An arginine on a helix of the target, an antibiotic biosynthesis monooxygenase from Pseudomonadota, marked the point where both chains of an antibody Fv met the site. The rest of the site was largely helical, with leucines and aromatic rings lying among charged side chains. Every structure and binding outcome described here was a prediction drawn from a modelled interface, and none was measured.

Target sequence: MSKKLYCIAEFAPKAGREQELFELLMSLEPLTLREDGCVRYRVTRQVKHQQAPTLSKFSIVFNEEWASIEAFEEHCKQPYIAEFFKKYVETPETALTDDCNVRVFSDQI

Starting design: VH: QVQLVQSGAEVKKPGASVKVSCKAFGYTFIYSIIHWVRQAPGQGLEWVGWIVIFAGSTKYAQKFQGRVTMTRDTSISTAYMELSRLRSDDTAVYYCARSLALSNSLAFDVWGQGTMVTVSS VL: DIQMTQSPSSVSASVGDRVTIACRASQDVRNFLNWYQQRPGKAPQLLIYAASNLQSGVPSRFSGSGSGTDFTLTINSLQPEDFATYYCQQDHKLPLTFGGGTKLEIK

Predicted complex (target, then binder):
């Protein structure tokens, strides 16, 4: 019996690079949606709203849902995911982000 | 005016290799997946594989594993497919086609004009 | 591999007719099903993506329906330029696979 995993991957874009980062992250969606165990994979932008007055530096967020932790782990091993993080998060010369956090959650304790 | 322009027709002997090019125009190349699809004379369409442009990562249909290599050169917005150890049943028109990765679809919304590869002794 | 079966393999019809082409997947492909038109001597062109969405520039007489394993392409009020071969294609799982095609001929 697999436990569902929820993931929030949040990105703080470099100044002037938000649109470029958003488009590149959108390009991952069709690939990831075809992985075994991917339930939801949607990149979103922070919206200013009077009922959500606190703004985050992480203006771009992936909303992810995985059928199991094993499915999430296999996703992290995909060459295109590994290359994305290497080039656009970890390598200063090519990075599009100032900061990135990956947070995982379960609705089953 | 998004388009994909392929290299010209090739005639090869069995056992040789062929390398077909596919140059992209009118859009941001690194956001795309380039697929290769072939069609033997009078036959249907057969997916050969893809290359994810920003990453360079590939997936191939099993029947082509070990004989096909897909590459790209992002500096000239060009994708390549090389098929080795050619045999007569590789005679086909080879198409490149893109999926625009900015949509949630893998549909092939733009196709190259096709490259006829003829393998004959 | 997911096998895609199209029926009929060919159909004869007259201008103005309504034509329906069926596509069946060997496994559930959800709505990840596309339709292409190929005129003789030309590259295929996308008509319908994600089962029912009309590609930009495609006439509204084309429509797609279905989900899971059973899909239909419908052409209402057939026009002379619609005589071509039609392919379904699933993009749910690799390898991406096509149906065998349906040739639409003028009666």
């Amino acid at each position: 019996m697999s436990k569902k995993l929820y993931c929030i991957a949040e990105f703080a874009p470099k100044a002037g690079r938000e649109q470029e980062l958003f488009e590149l992250l959108m390009s991952l969606e069709p690939l990831t949606l075809r992985e075994d165990g991917c339930v939801r994979y949607r990149v979103t932008r922070q919206v200013k709203h009077q009922q959500a007055p606190t703004l985050s530096k992480f203006s771009i967020v992936f909303n992810e849902e995985w059928a199991s932790i094993e499915a999430f782990e296999e996703h992290c091993k995909q060459p295109y995911i590994a290359e994305f993080f290497k080039k656009y998060v970890e390598t200063p010369e090519t990075a599009l982000t100032d900061d990135c956090n990956v947070r995982v959650f379960s609705d089953q304790i | 005016q998004v388009q994909l322009v392929q290299s010209g027709a090739e005639v090869k002997k069995p056992g040789a290799s062929v390398k077909v090019s596919c140059k992209a125009f009118g859009y941001t190349f690194i956001y795309s997946i380039i697929h290769w699809v072939r069609q033997a004379p009078g036959q249907g369409l057969e997916w050969v594989g893809w290359i994810v442009i920003f990453a360079g990562s590939t997936k191939y249909a099993q029947k082509f594993q070990g004989r096909v290599t897909m590459t790209r050169d992002t500096s000239i917005s060009t994708a390549y497919m090389e098929l080795s150890r050619l045999r007569s049943d590789d005679t086909a028109v080879y198409y490149c086609a893109r999926s625009l990765a900015l949509s949630n679809s893998l549909a092939f919304d733009v196709w190259g004009q096709g490259t006829m590869v003829t393998v004959s002794s | 591999d997911i096998q895609m079966t199209q029926s009929p393999s060919s159909v004869s019809a007259s201008v103005g007719d309504r034509v329906t082409i069926a596509c069946r997947a060997s496994q559930d492909v959800r709505n990840f099903l596309n339709w292409y038109q190929q005129r003789p001597g030309k590259a295929p062109q996308l008509l319908i993506y994600a089962a029912s969405n009309l590609q930009s520039g495609v006439p509204s007489r084309f429509s797609g329906s279905g989900s899971g394993t059973d899909f239909t392409l419908t052409i209402n009020s057939l026009q002379p330029e619609d005589f071509a071969t039609y392919y379904c294609q699933q993009d749910h799982k690799l390898p991406l696979t096509f149906g065998g095609g349906t040739k639409l001929e003028i009666k």

Binder residues are marked HC (heavy chain) or LC (light chain) and numbered sequentially along each chain, while unmarked residues belong to the target. The arginine, Arg34, formed a salt bridge with LC Asp91 and lay against LC Phe32 and HC Leu106. HC Ile33, HC Trp50 and HC Val52 gathered around Leu31, and HC Phe54 reached a cluster of nonpolar side chains. Each variant was built on, and compared with, the best design up to that point, called the reference.

## Variant 1: HC 106 and LC 92

HC Leu106 to Asp replaced a CDR-H3 residue resting on Pro30 and Arg34, while LC His92 to Phe replaced a CDR-L3 residue that only grazed Arg34. Relative to the reference, the pair was predicted to strongly disfavor complex formation, and it was discarded. The complex could not be modelled with confidence. A carboxylate is costly to bury against a proline ring, which may explain the loss, although the two replacements were not separated.

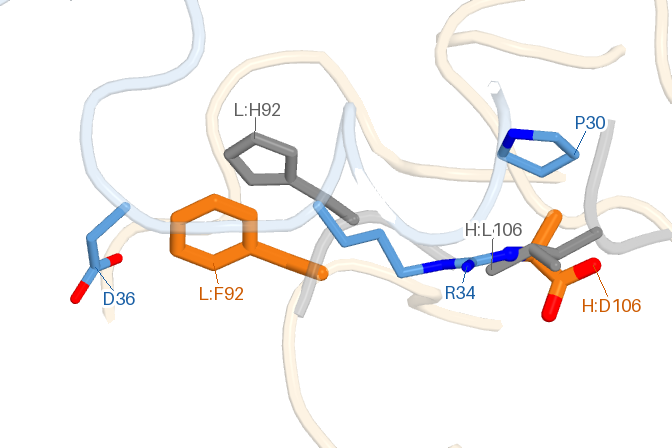
HC Leu106 to Asp and LC His92 to Phe near Pro30, Arg34 and Asp36, with old side chains gray, new ones orange and target residues blue. The close-ups each come from a single predicted structure, whose polar contacts are dashed; a bond that most other predictions lack is treated as absent in the text.

## Variant 2: HC 55 and HC 106

HC Ala55 to Phe, in CDR-H2, was combined with HC Leu106 to Ile. The alanine had touched Tyr80 and Glu83, and the leucine Pro30 and Arg34. Applied to the reference, these replacements greatly disfavored predicted binding and were not kept. No reliable arrangement emerged. A phenyl ring may not have fitted where a methyl group sat, but this variant alone could not assign the cause.

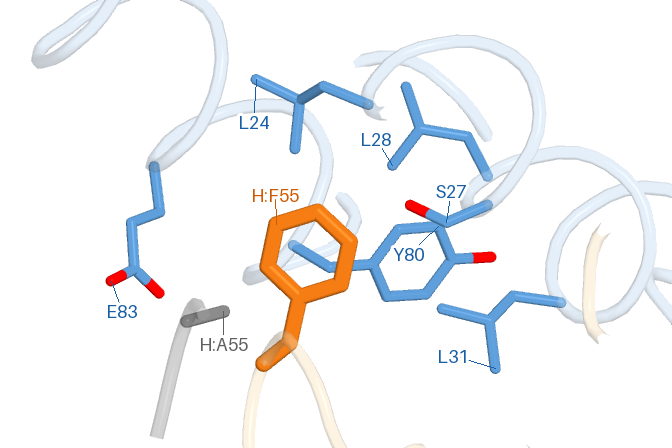
HC Ala55 to Phe with target Leu24, Ser27, Leu28, Leu31, Tyr80 and Glu83.

## Variant 3: HC 54 and HC 57

HC Phe54 to Thr and HC Ser57 to Gln both altered CDR-H2. The phenylalanine had nestled among Leu24, Leu28, Phe84 and Tyr88, with a backbone hydrogen bond to Lys87, whereas the serine had brushed Pro79 and Tyr80. What the pair produced was weaker predicted binding, so the reference stood. The threonine scarcely reached Glu23, Leu24 and Ser27, and the glutamine only skimmed Ser27, Leu28 and Tyr80. HC Ala55 lost Glu83, and the framework residue HC Arg72 no longer lay near the similarly charged Lys87. Removing the ring from its hydrophobic cluster was a likely cost.

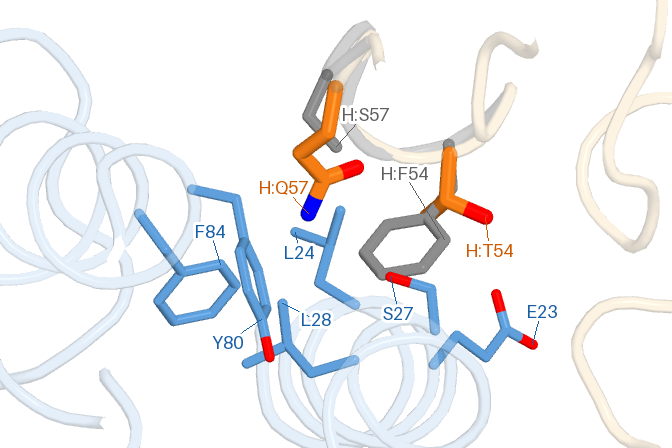
HC Phe54 to Thr and HC Ser57 to Gln, the old binder overlaid on the new pose, with target Glu23, Leu24, Ser27, Leu28, Tyr80 and Phe84.

## Variant 4: HC 106

HC Leu106 to Ile was next made alone, at the contact with Pro30 and Arg34. For predicted binding it was essentially inconsequential, and leucine was retained. Isoleucine kept both contacts, although LC Phe32 no longer lay against Arg34. This tolerance suggested that the loss in variant 2 arose from HC Ala55 to Phe, alone or in combination.

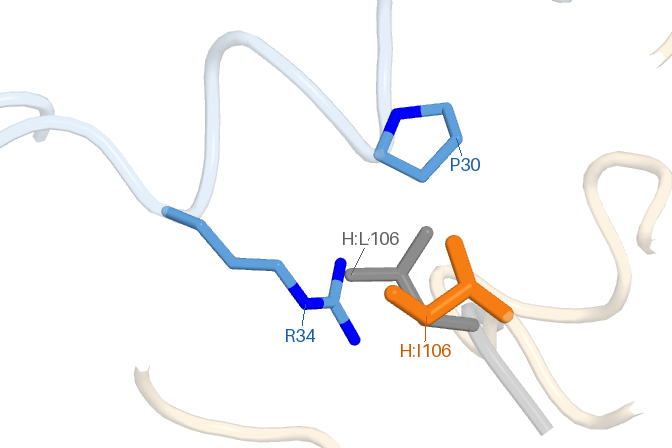
HC Leu106 to Ile beside target Pro30 and Arg34.

## Variant 5: HC 57

HC Ser57 to Ile replaced the small polar residue at the fringe of Pro79 and Tyr80. Relative to the reference, it seemed to favor complex formation in the model, and this variant became the new reference. Isoleucine settled against both residues, and a salt bridge appeared between LC Lys93 and Asp36. A branched hydrocarbon probably covered the proline and tyrosine rings better than a short hydroxyl side chain could.

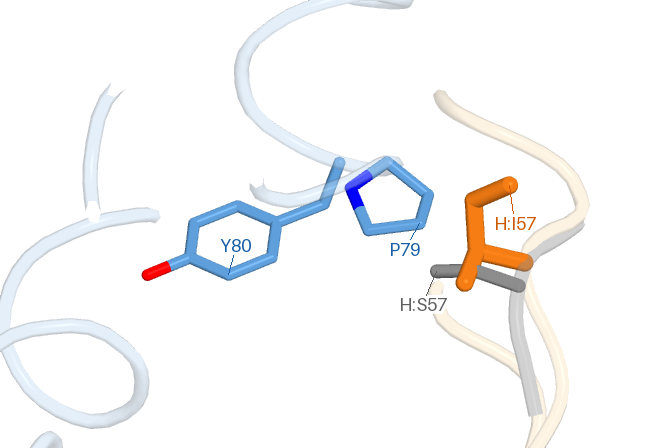
HC Ser57 to Ile beside target Pro79 and Tyr80.

## Variant 6: LC 30 and LC 32

LC Arg30 to Leu and LC Phe32 to Gly changed CDR-L1, where the arginine had lightly touched Leu33 and the phenylalanine had leaned on Arg34. Applied together, they were computed to disfavor binding severely and were dropped. Neither new residue held a steady contact with the target, and the LC Lys93 salt bridge disappeared. Aromatic rings pair well with the flat, cationic end of arginine, so uncovering Arg34 was a plausible cause, though it was not tested alone.

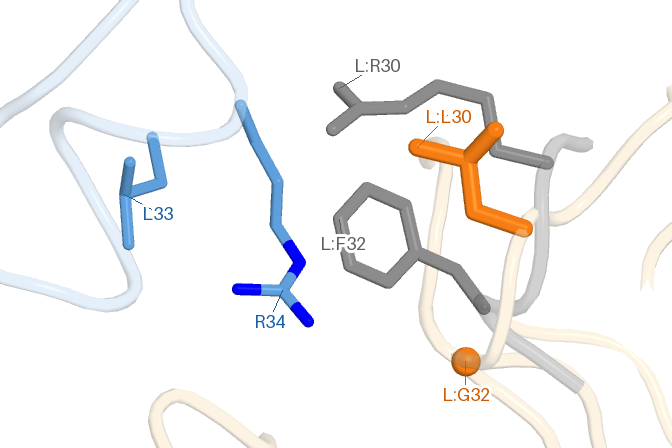
LC Phe32 to Gly and LC Arg30 to Leu with target Leu33 and Arg34.

## Variant 7: HC 30 and LC 32

HC Ile30 to Trp enlarged a CDR-H1 residue in marginal contact with Leu24 and Tyr88, and LC Phe32 to Tyr added a hydroxyl to the ring on Arg34. The result was much weaker predicted binding, and neither was adopted. The tryptophan lay against Tyr88 and the tyrosine stayed on Arg34, but HC Ile57 lost Tyr80. These modest shifts did not explain so large a decline.

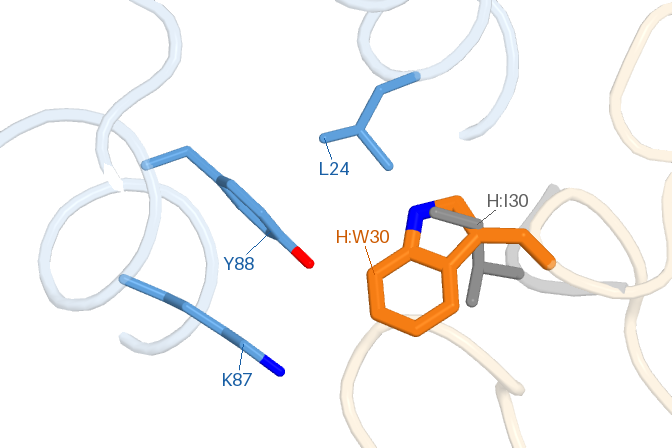
HC Ile30 to Trp near target Leu24, Lys87 and Tyr88.

## Variant 8: HC 54 and HC 106

HC Phe54 to Val shortened the residue among Leu24, Leu28, Phe84 and Tyr88, while HC Leu106 to Tyr enlarged the one on Pro30 and Arg34. For modelled binding the combination was very harmful, and it was set aside. The binder could not be placed reliably. Valine may have underfilled one site while tyrosine crowded the other.

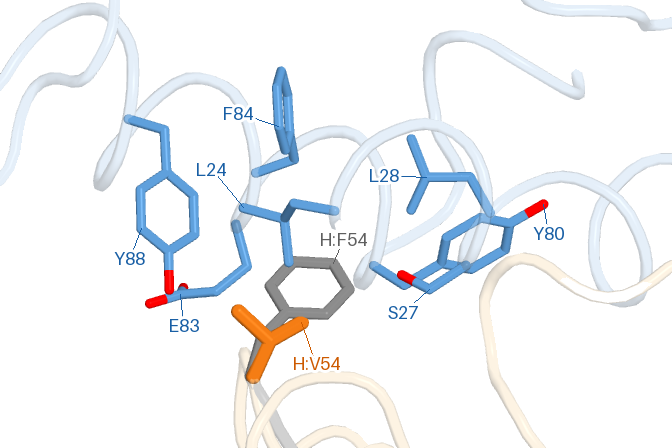
HC Phe54 to Val, overlaid on the earlier design's pose, with target Leu24, Ser27, Leu28, Tyr80, Glu83, Phe84 and Tyr88.

## Variant 9: LC 93

LC Lys93 to His replaced the CDR-L3 partner in the salt bridge with Asp36. Relative to the reference, it seemed to leave predicted complex formation about the same, and lysine stayed. Histidine made no lasting contact with the target. The bridge therefore appeared to add little, as is common when water competes for charges, which pointed to packing as the source of the gain in variant 5.

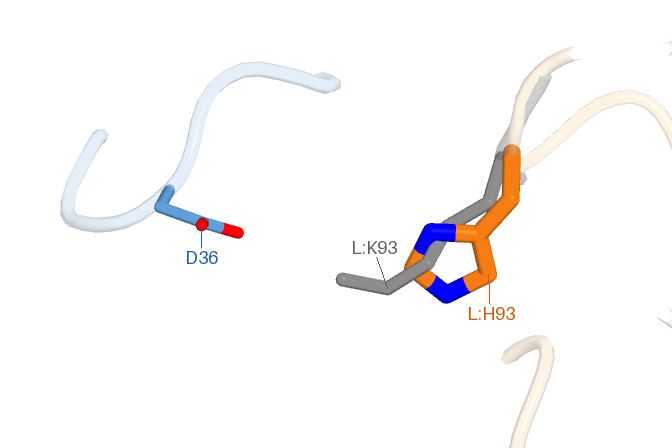
LC Lys93 to His near target Asp36.

## Variant 10: HC 30 and HC 105

HC Ile30 to Trp was paired with HC Ser105 to Tyr in CDR-H3. Both original residues made only glancing contacts, the isoleucine with Leu24 and Tyr88 and the serine with Pro30 and Arg34. Applied to the reference, the pair strongly disfavored computed binding and was rejected. No dependable structure was obtained. Both variants carrying HC Trp30 had fared badly, suggesting limited room there, but each included a second replacement.

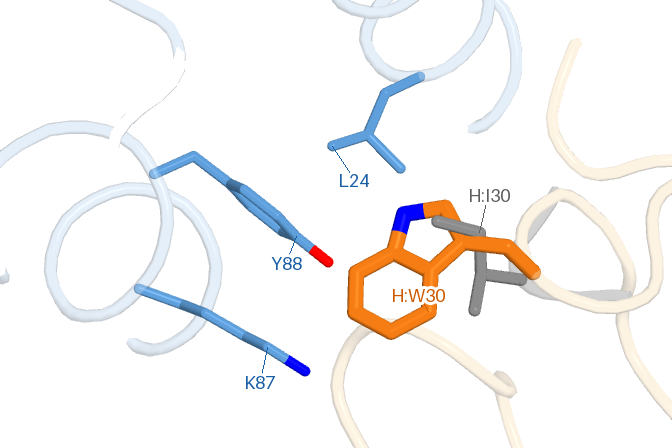
HC Ile30 to Trp, overlaid on the earlier design's pose, with target Leu24, Lys87 and Tyr88.

## Variant 11: HC 55 and LC 32

HC Ala55 to Tyr, at the contact with Tyr80 and Glu83, accompanied LC Phe32 to Tyr, at the contact with Arg34. What they produced was far weaker predicted binding, leaving the reference unchanged. The modelled arrangement was too uncertain to interpret. As in variant 2, an aromatic ring at HC 55 may have crowded the target helix, although LC Tyr32 could also have contributed.

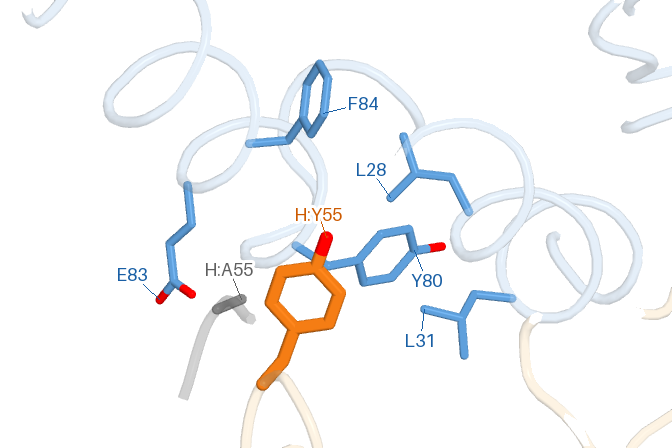
HC Ala55 to Tyr with target Leu28, Leu31, Tyr80, Glu83 and Phe84.

## Variant 12: HC 52 and LC 32

HC Val52 to Ile extended a CDR-H2 residue touching Leu31, and LC Phe32 to Trp broadened the ring against Arg34. For predicted binding the pair was beneficial, and both replacements entered the reference. Each new residue kept its predecessor's partner, while HC Ala55 lost Tyr80. Fuller coverage of Leu31, a wider aromatic face for Arg34, or both could have supplied the gain.

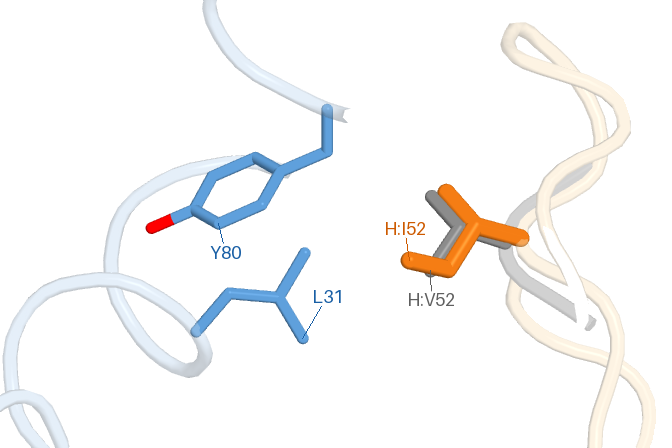
HC Val52 to Ile with target Leu31 and Tyr80.

## Variant 13: HC 57

HC Ile57 to Met put a longer, unbranched side chain in place of the one resting on Pro79 and Tyr80. Relative to the reference, it was predicted to disfavor complex formation, so isoleucine remained. Methionine preserved both contacts and also reached Glu83. The added reach perhaps failed to repay the cost of ordering a more flexible chain.

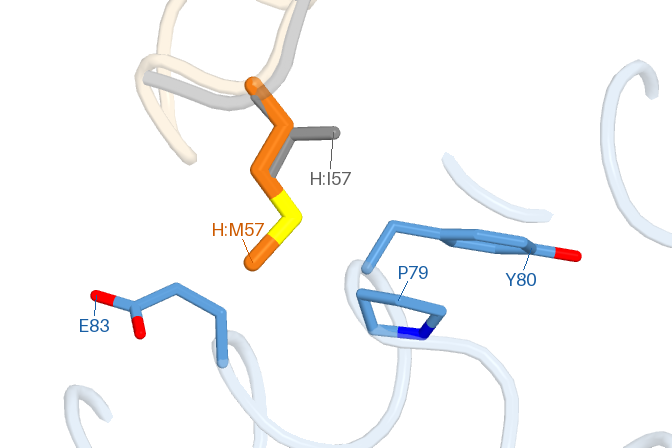
HC Ile57 to Met beside target Pro79, Tyr80 and Glu83.

## Variant 14: LC 92

LC His92 to Lys altered a residue at the edge of Arg34. Applied to the reference, it was roughly neutral for modelled binding and was not carried forward. Lysine likewise only grazed Arg34, while HC Ile30 came to rest on Leu24. The position was probably too peripheral for a positive charge to matter much.

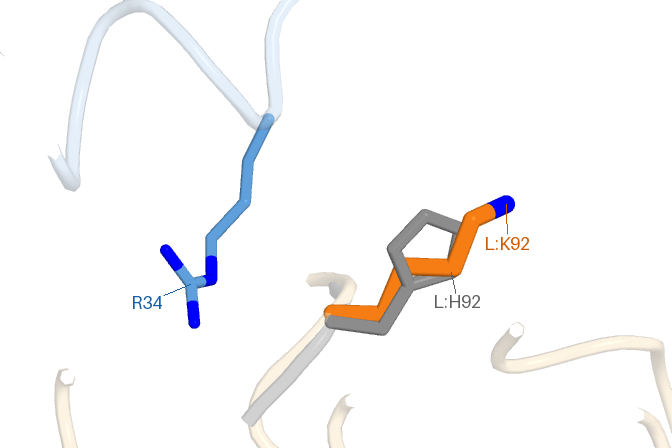
LC His92 to Lys near target Arg34.

## Variant 15: HC 31 and HC 104

HC Tyr31 to Val, in CDR-H1, was combined with HC Asn104 to Gly, in CDR-H3. The tyrosine had lain against Glu23 and Leu24, and the asparagine had touched Leu33 and made a backbone hydrogen bond to Arg34. Together the replacements produced tighter predicted binding, and this variant became the reference. Valine retained both partners, and glycine kept the hydrogen bond while giving up Leu33. The contacts did not account for the gain, which might have reflected a neater fit of valine or a backbone relaxed by glycine.

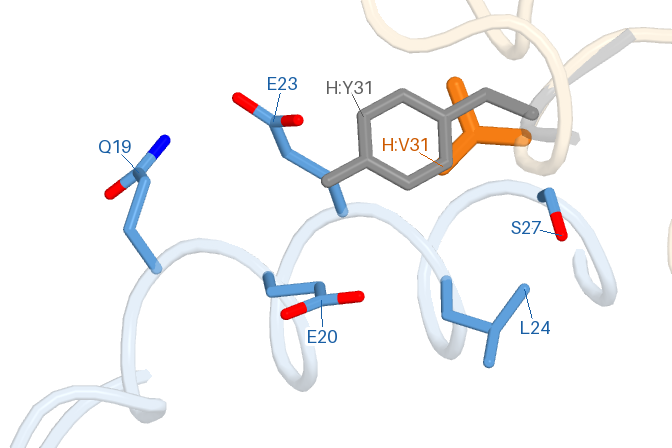
HC Tyr31 to Val with target Gln19, Glu20, Glu23, Leu24 and Ser27.

## Variant 16: HC 57

HC Ile57 to Arg introduced a charge where isoleucine covered Pro79 and Tyr80. For predicted binding this was harmful, and the reference was kept. Arginine touched Pro79 and formed a salt bridge with Glu83, but it abandoned Tyr80, and HC Phe54 lost its backbone hydrogen bond to Lys87. The new ion pair apparently did not make up for these losses.

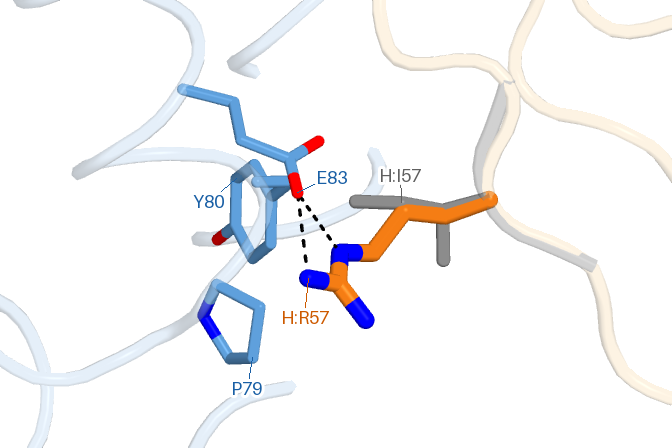
HC Ile57 to Arg beside target Pro79, Tyr80 and Glu83.

## Variant 17: HC 106

HC Leu106 to Glu placed an acid at the contact with Pro30 and Arg34. Relative to the reference, it was computed to disfavor complex formation sharply and was not retained. Glutamate stayed on Pro30 but lost Arg34, forming no salt bridge despite its opposite charge. Read with variants 1 and 4, this suggested that the position needed nonpolar packing, Arg34 already having a charge partner in LC Asp91.

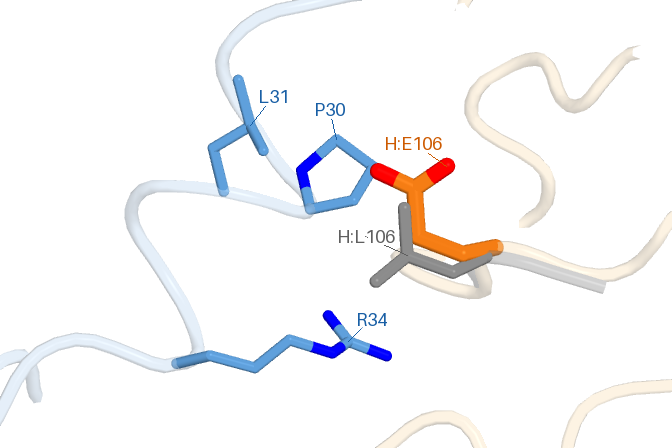
HC Leu106 to Glu with target Pro30, Leu31 and Arg34.

## The resulting design

Variant 15 was the best overall, carrying HC Tyr31 to Val, HC Val52 to Ile, HC Ser57 to Ile, HC Asn104 to Gly and LC Phe32 to Trp. Its interface was modelled with confidence, and its predicted binding was far better than that of the starting design.

Final design: VH: QVQLVQSGAEVKKPGASVKVSCKAFGYTFIVSIIHWVRQAPGQGLEWVGWIIIFAGITKYAQKFQGRVTMTRDTSISTAYMELSRLRSDDTAVYYCARSLALSGSLAFDVWGQGTMVTVSS VL: DIQMTQSPSSVSASVGDRVTIACRASQDVRNWLNWYQQRPGKAPQLLIYAASNLQSGVPSRFSGSGSGTDFTLTINSLQPEDFATYYCQQDHKLPLTFGGGTKLEIK

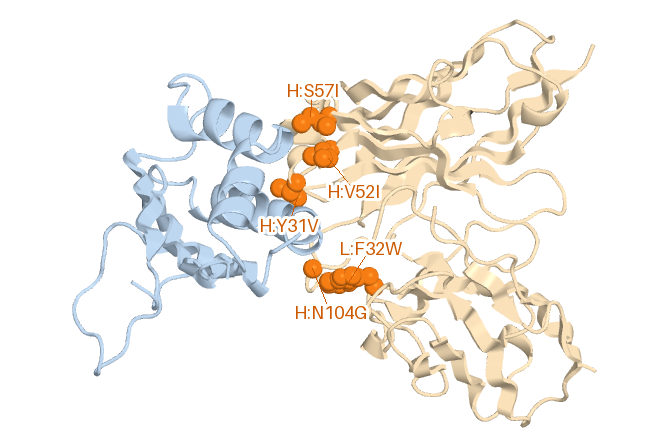
The whole final complex, with the target pale blue, the binder pale orange and side chains that differ from the start as orange spheres.

The predictions favored a binder that surrounded Arg34 with an acid at LC 91, an aromatic ring at LC 32, a backbone hydrogen bond from HC 104, and leucine or isoleucine at HC 106. The preferred design covered Leu31 with nonpolar residues at HC 33, HC 50 and HC 52, and seated HC Phe54 among Leu24, Leu28, Tyr80, Glu83, Phe84 and Tyr88. Isoleucine at HC 57, against Pro79 and Tyr80, was the only gain traced to a single replacement. HC Ile52 with LC Trp32, and HC Val31 with HC Gly104, were favored as pairs, while LC 92 and LC 93 each tolerated an exchange between histidine and lysine.

The predictions argued against an acid at HC 106 and long, flexible side chains at HC 57. On the less direct evidence of paired replacements, they also argued against removing the rings at HC 54 and LC 32, against tyrosine at LC 32, and against bulky aromatics at HC 30, HC 55, HC 105 or HC 106. At this site, closely fitted nonpolar contact was predicted to serve a binder better than additional salt bridges.